# Mutating a minibinder against RuvA

The target is the Holliday junction branch migration protein RuvA from Bacillota: MYEYIIGKVTFVSPYYIVVETNGIGYQISVDNPYRYSGKMDTDIKLYLHQVVREDAQLLFGFGSLEEKQLFLKLISVSGIGPKSGLAIMASVADHGGLINAIEGEDVTYLTKFPGVGKKTAQQMILDLKGKLGELESSEAAGAG

The starting design is a 63-residue minibinder: QSEAEFVFESYMYLFNIEPTPENIEKMREYFKTDDGKEFKEYVKNGDYEGAFQLAAPFIKKLQ

Computed backbone of the complex, before any changes:
Amino acid sequence: MYEYIIGKVTFVSPYYIVVETNGIGYQISVDNPYRYSGKMDTDIKLYLHQVVREDAQLLFGFGSLEEKQLFLKLISVSGIGPKSGLAIMASVADHGGLINAIEGEDVTYLTKFPGVGKKTAQQMILDLKGKLGELESSEAAGAG
Amino acid sequence: QSEAEFVFESYMYLFNIEPTPENIEKMREYFKTDDGKEFKEYVKNGDYEGAFQLAAPFIKKLQ
């Protein structure tokens, strides 16, 4: 599995970006592609999650390991797939707010995320409350 | 394509809303409303959480 990529941003669209390394352009889905518009032709590092299906290979990219780890915890919840996980991460400026809502059992806040109804919000709390402490030890966690 | 349209289309993608001619026209109508003008301000200021949360109820209706 790919852990990260270091390479040049060669394409940015609302749907994905391309990072080129060693002559290969990797198509990568990110939570906010616009963030990369000013980084065309520059080298970046993205942490990756790969999804392999019979008909597709998909890459999801994150600016930090903490963001990737939060994403992996979100998609571990029944009812949250990779695209829904990206949408949840896109809806917060600092992931500390999301972590606080889970730890505080704030169902109303959680249901505002795309694809997250009351049942999924309750499942997020059941599965994740008390399990996000590793992420809070990072510089990004709990800053919100 | 403006910054605001770029960002809005990226949110359509996250909601599984295809950029059909009909949905793009509805996005352009949205930008004529007070909410659409506020969305542009959020994007201009780098407040992507505010932009996302303002647009989400509208984007959900595109299905």

The site includes a patch formed by target V12, S13, P14, Y15, P33 and Y34, and another formed by the helical residues K83, L86, A87, A90 and S91 with loop residues V92, A93 and P114. The binder meets them mainly with helices 1 and 4.

Every structure and outcome here is a computational prediction, not a measurement. Each variant is built on and compared with the incumbent, the best design so far. Mutations are always in the binder.

## 1. L14I

Binder L14, in helix 1, packs against target L86 and A87. With isoleucine, predicted binding is reduced. I14 keeps A87 but loses L86, probably because branching nearer the backbone puts its bulk in the wrong place.

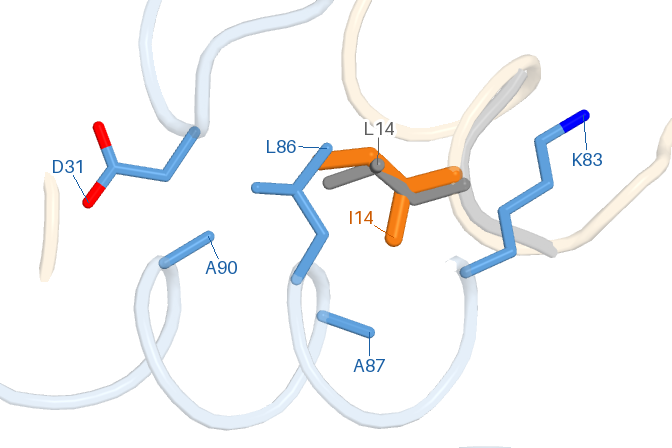
L14I near target L86 and A87, with the old side chain gray, the new one orange and target residues blue. These views use one predicted model apiece and draw its polar contacts as dashes; some don't hold up in repeat predictions, and the text doesn't count them.

## 2. E3P and Y13H

In helix 1, E3 packs on and hydrogen-bonds to target Y34. Binder Y13 lies against target Y15 and K83, and its backbone hydrogen-bonds to K83. Predicted affinity increases, making this the incumbent.

P3 keeps only the packing on Y34. H13 retains the tyrosine's contacts and adds a hydrogen bond to the target Y15 backbone, while binder N16 stops packing on K83. The new bond may help, as may proline's fit near a helix start, but neither mutation is tested alone.

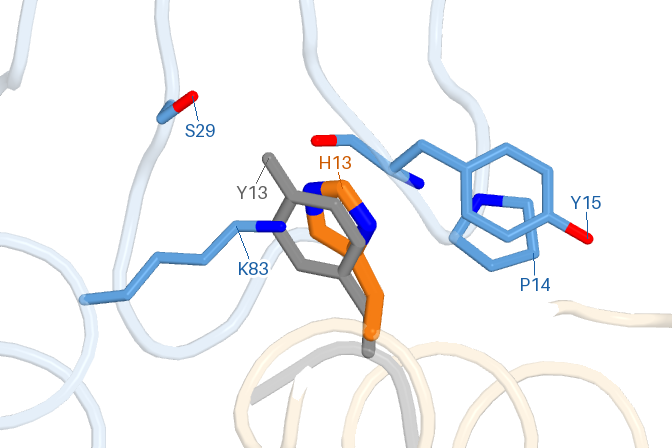
Y13H beside target P14, Y15 and K83.

## 3. E9I

E9, in helix 1, packs on target P14 and hydrogen-bonds to target Y15. Predicted binding is essentially unchanged, so E9 stays. Isoleucine packs on both residues, suggesting that the hydrogen bond is dispensable.

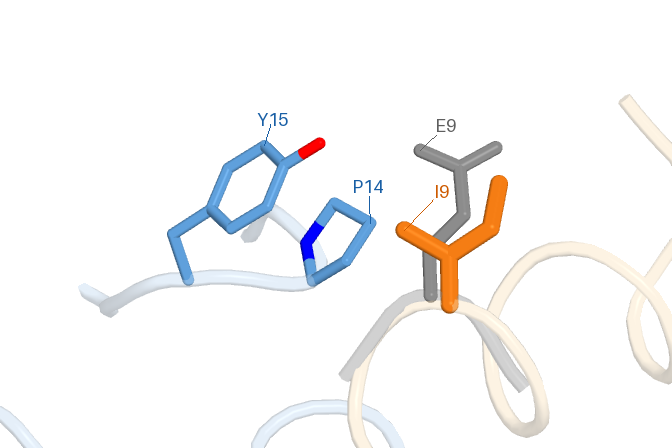
E9I with target P14 and Y15.

## 4. E9M

Methionine now replaces the same glutamate next to target P14 and Y15. Predicted affinity holds about steady, and the incumbent stands. M9 touches only P14, so even the Y15 contact seems to matter little here.

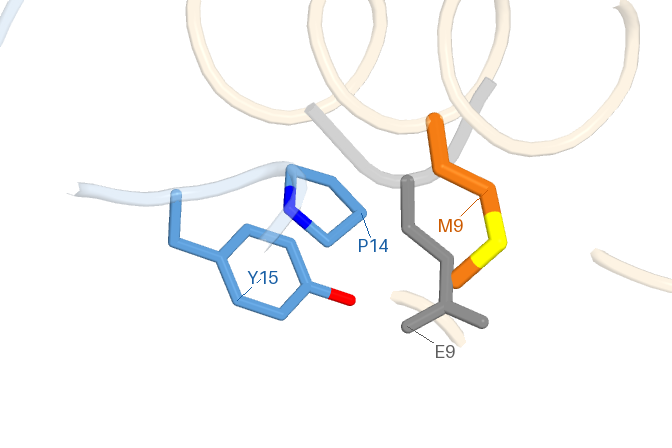
E9M with target P14 and Y15.

## 5. L14N

The leucine against target L86 and A87 becomes asparagine. Predicted binding is sharply reduced, and the variant cannot be placed on the target with confidence. A polar amide probably suits this hydrophobic spot poorly, since it would shed water with few hydrogen bonds in return.

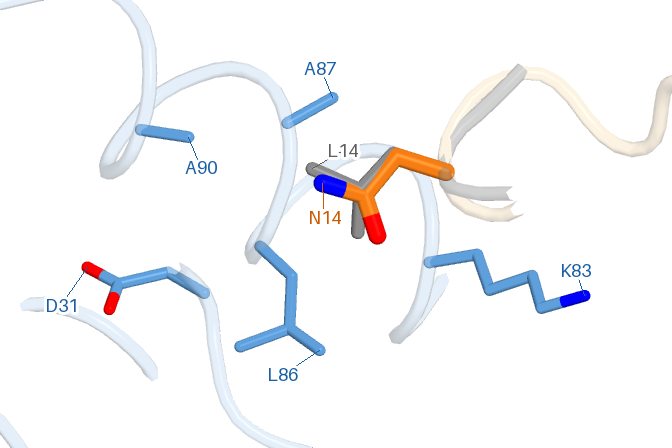
L14N laid onto the earlier design's pose, near target L86 and A87.

## 6. E49A

In the incumbent, E49 of helix 4 rests on target S91 and V92. Predicted binding is improved, and A49 is carried forward.

Alanine packs on V92 and A93. Binder S10 also gains a hydrogen bond to the target P14 backbone while losing touch with P33. A small, helix-favoring side chain may sit against this largely nonpolar loop more easily than a charged one.

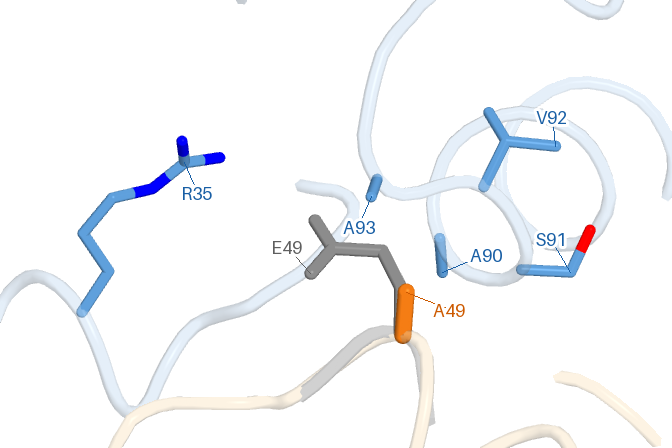
E49A beside target S91, V92 and A93.

## 7. P3R and H13T

Binder P3 touches target Y34, and H13 contacts target Y15 and K83. Changing both causes a large decrease in predicted affinity, with no reliable bound arrangement. Threonine lacks a ring to lay against Y15 and is a poor helix former, but the arginine could also be responsible.

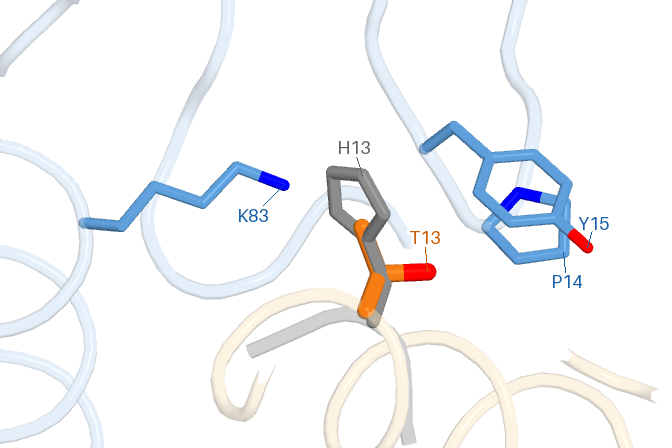
H13T near target P14, Y15 and K83.

## 8. F6Y

F6, in helix 1, nestles among target V12, S13, P14, P33 and Y34. Adding a hydroxyl greatly reduces predicted binding.

Y6 hydrogen-bonds to the backbone of target V12 and S13 but no longer touches P33. Accommodating the hydroxyl may shift the ring out of a snug fit, at a cost the new bonds do not repay.

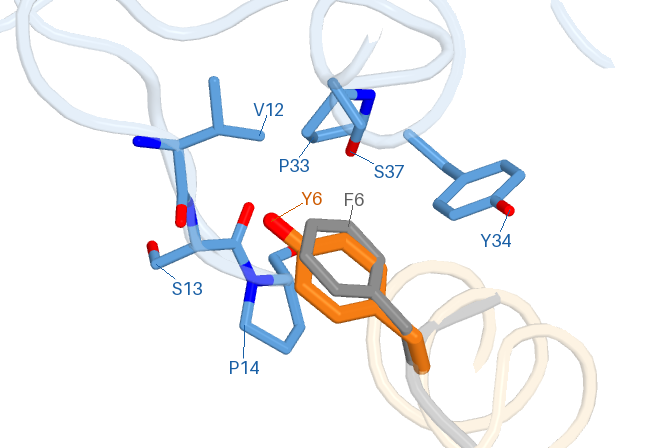
F6Y among target V12, S13, P14, P33 and Y34.

## 9. L14V

Valine takes the place of the leucine facing target L86 and A87. Predicted affinity decreases steeply. Like isoleucine, V14 reaches only A87, and being smaller it likely leaves more empty space.

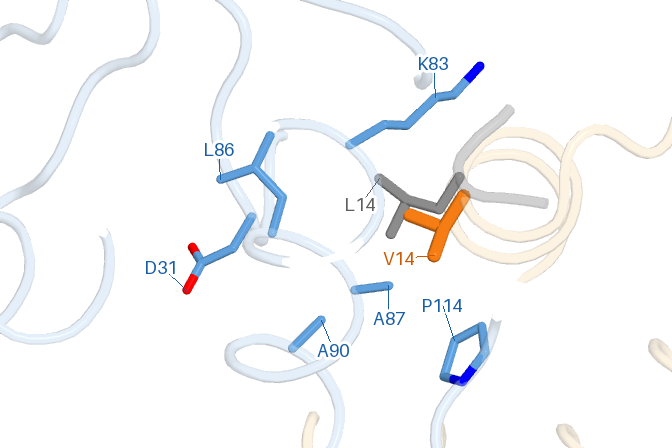
L14V near target L86 and A87.

## 10. F6I and P19Y

F6 spans the target patch from V12 to Y34, whereas the binder's loop residue P19 only grazes target Y15. For this pair, predicted binding is reduced.

I6 keeps only Y34, and Y19 remains marginal. Binder E9 gains packing on target Y15 and binder Y48 on target R35, evidently without compensating. Losing the ring is the likelier cause, though it is not isolated.

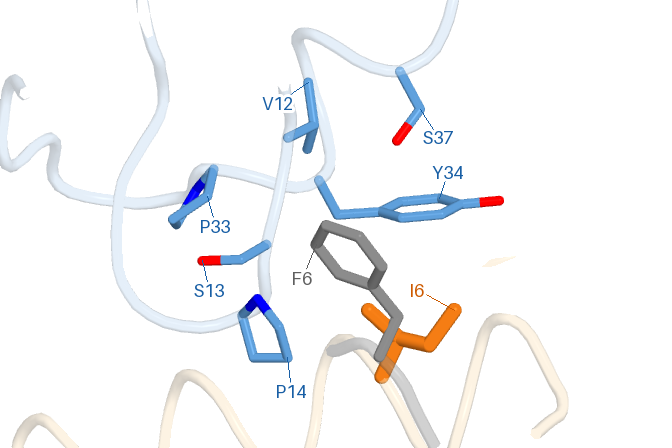
F6I facing target V12, S13, P14, P33 and Y34.

## 11. F6L

Leucine replaces the ring that covers target V12, S13, P14, P33 and Y34. Predicted affinity decreases. L6 misses V12 and P33, and binder S10 trades its hydrogen bond to target P14 for packing on P33. Hydrophobicity alone seems insufficient without the broad, flat ring.

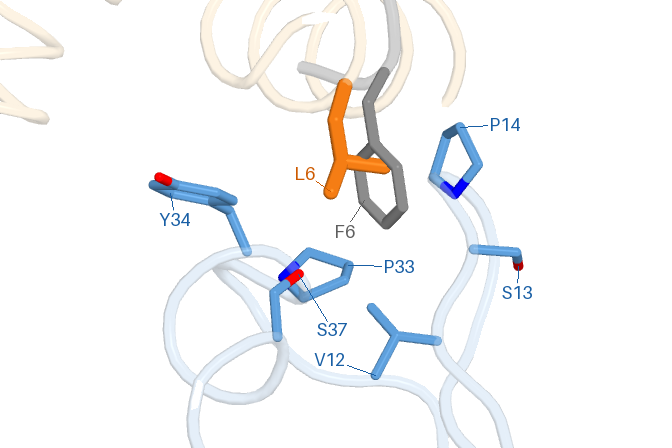
F6L facing target V12, S13, P14, P33 and Y34.

## 12. L14I

This mutation returns in a binder now carrying P3, H13 and A49, where L14 still touches target L86 and A87. Again predicted binding is reduced.

I14 loses L86 as before. Binder H13 also stops packing on K83, while S10 picks up target P33. The repeat supports a need for leucine's shape.

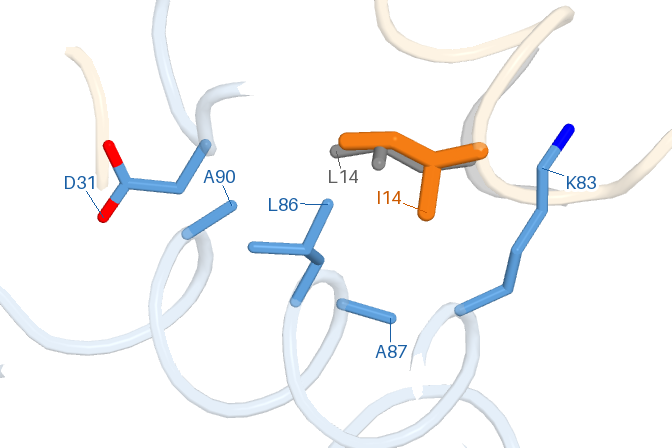
L14I with target K83, L86 and A87.

## 13. F15M

Binder F15, at the end of helix 1, packs on target P114. Methionine improves predicted binding and joins the incumbent.

M15 keeps the P114 contact, and binder A49 now touches target S91. A flexible side chain may let the helices settle more closely, though the contacts explain little of the gain.

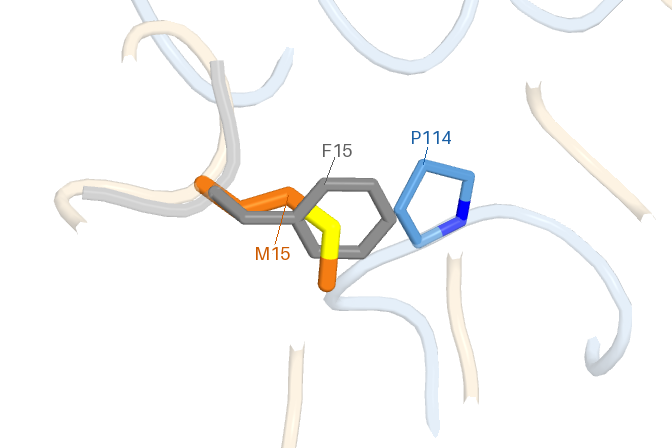
F15M against target P114.

## 14. E25R and Q53N

E25, in helix 2, has no lasting target contact, and Q53, in helix 4, hydrogen-bonds to the backbone of target S91. Predicted binding is about the same, so neither is kept. R25 also stays clear of the interface, and the shorter amide of N53 still reaches S91.

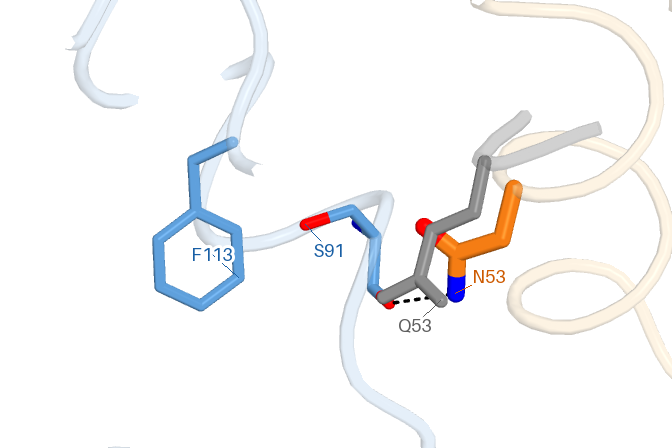
Q53N near target S91 and F113.

## 15. V7M and N16D

V7, in helix 1, packs on target Y34. N16, in the following loop, packs on and hydrogen-bonds to target K83. There is no clear change in predicted affinity, and the incumbent remains. M7 keeps the Y34 contact, while D16 forms a salt bridge with K83 but loses the packing.

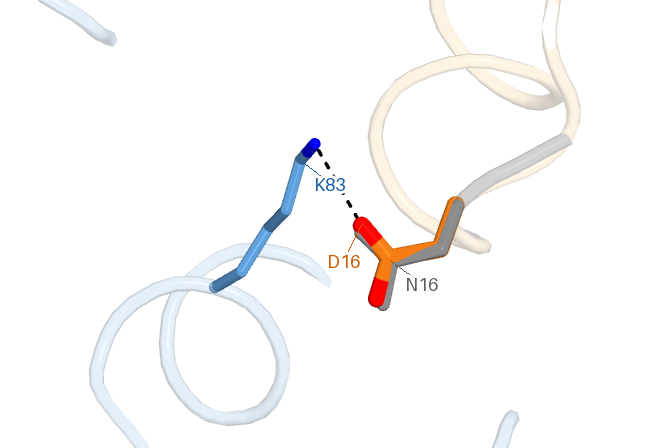
N16D beside target K83.

## 16. N16D

Here the asparagine contacting target K83 is mutated alone. Predicted binding is effectively unchanged, so N16 stays. D16 both packs on the lysine and forms a salt bridge, which, if exposed to water, may be worth little more than the original hydrogen bond. By comparison, V7M also looks roughly neutral.

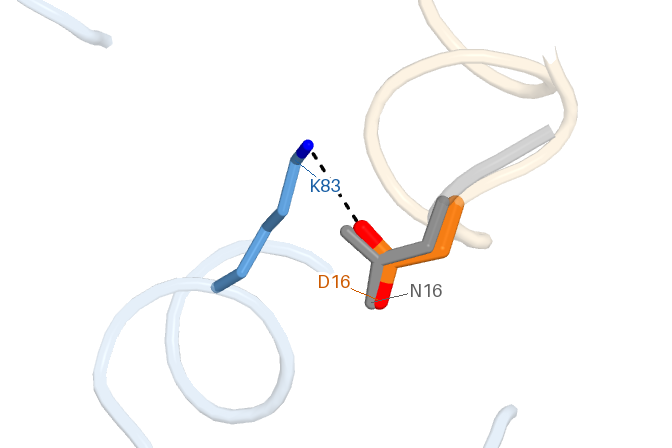
N16D with target K83.

## 17. F6I and Y48N

Binder F6 and Y48, on helices 1 and 4, both touch target Y34. F6 also covers V12, S13, P14 and P33, and Y48 touches N32. Predicted binding is strongly reduced.

I6 retains only P14 and Y34. N48 packs on and hydrogen-bonds to N32 but leaves Y34, and binder S10 swaps its P14 hydrogen bond for packing on P33. Stripping both rings from around Y34 plausibly explains the drop, but their shares cannot be separated.

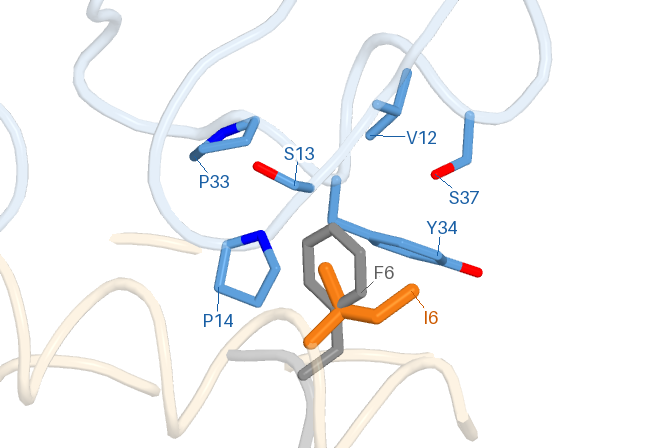
F6I near target P14, P33 and Y34.

## 18. Q53N

The glutamine bonded to the target S91 backbone is shortened on its own. Predicted affinity stays about level, leaving Q53 in place. N53 preserves the bond and adds packing on S91, so either amide appears to serve.

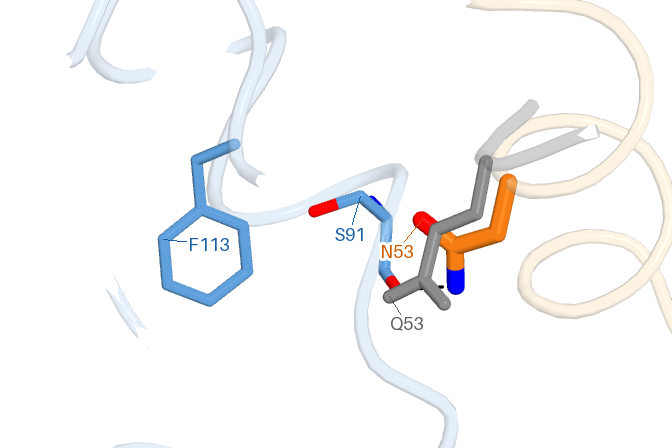
Q53N with target S91 and F113.

## 19. N23R and Q53N

N23, in helix 2, makes no consistent target contact, while Q53 bonds to target S91. Predicted binding is practically unchanged, and neither mutation is adopted. R23 stays off the interface, N53 keeps the bond, and binder P19 gains packing on target Y15 to no evident benefit.

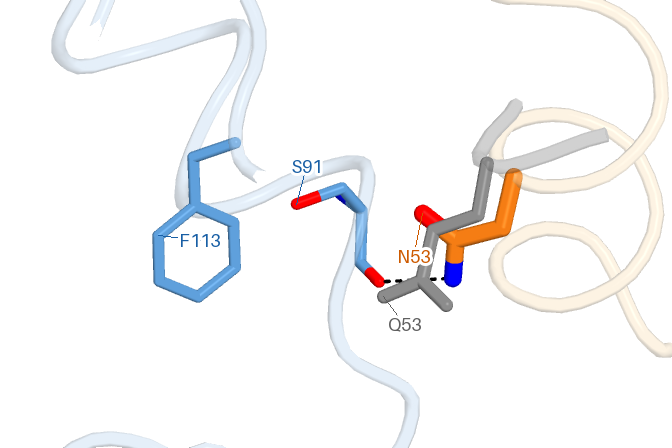
Q53N beside target S91 and F113.

## What this target wants

The best design is variant 13, carrying E3P, Y13H, F15M and E49A: QSPAEFVFESYMHLMNIEPTPENIEKMREYFKTDDGKEFKEYVKNGDYAGAFQLAAPFIKKLQ

Its predicted binding is greatly improved over the start, and its interface is modelled with confidence.

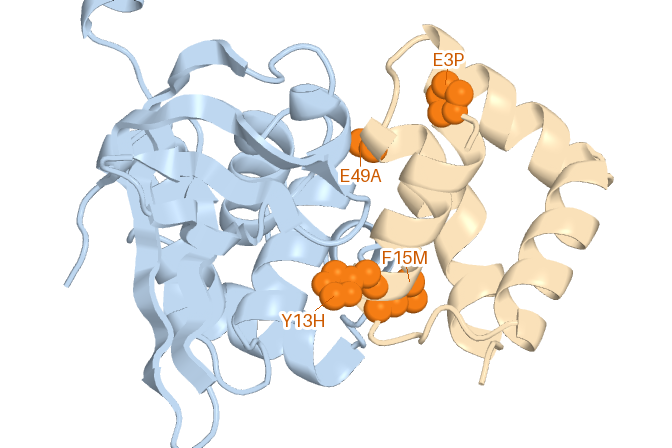
The final complex, with the target pale blue, the binder pale orange and side chains that differ from the start as orange spheres.

The predictions favor two closely fitted hydrophobic anchors on helix 1: phenylalanine at position 6 against target V12, S13, P14, P33 and Y34, and leucine at 14 against target L86 and A87. They disfavor tyrosine or leucine at 6, and polar or beta-branched residues at 14, and variants with isoleucine at 6 also fare worse.

Around these anchors, they favor alanine at 49 against target S91, V92 and A93, and methionine at 15 against target P114. Binder P3 and H13 are supported as a pair. Binder Y48 on target Y34 and F52 on target A87, A90, S91 and P114 are sensible to keep, although Y48 is never changed alone and F52 is untested.

Positions 7, 9, 16 and 53 tolerate the substitutions tried, as do the noncontacting 23 and 25. Overall, the predictions favor well-shaped nonpolar packing and argue against giving it up for an extra hydrogen bond.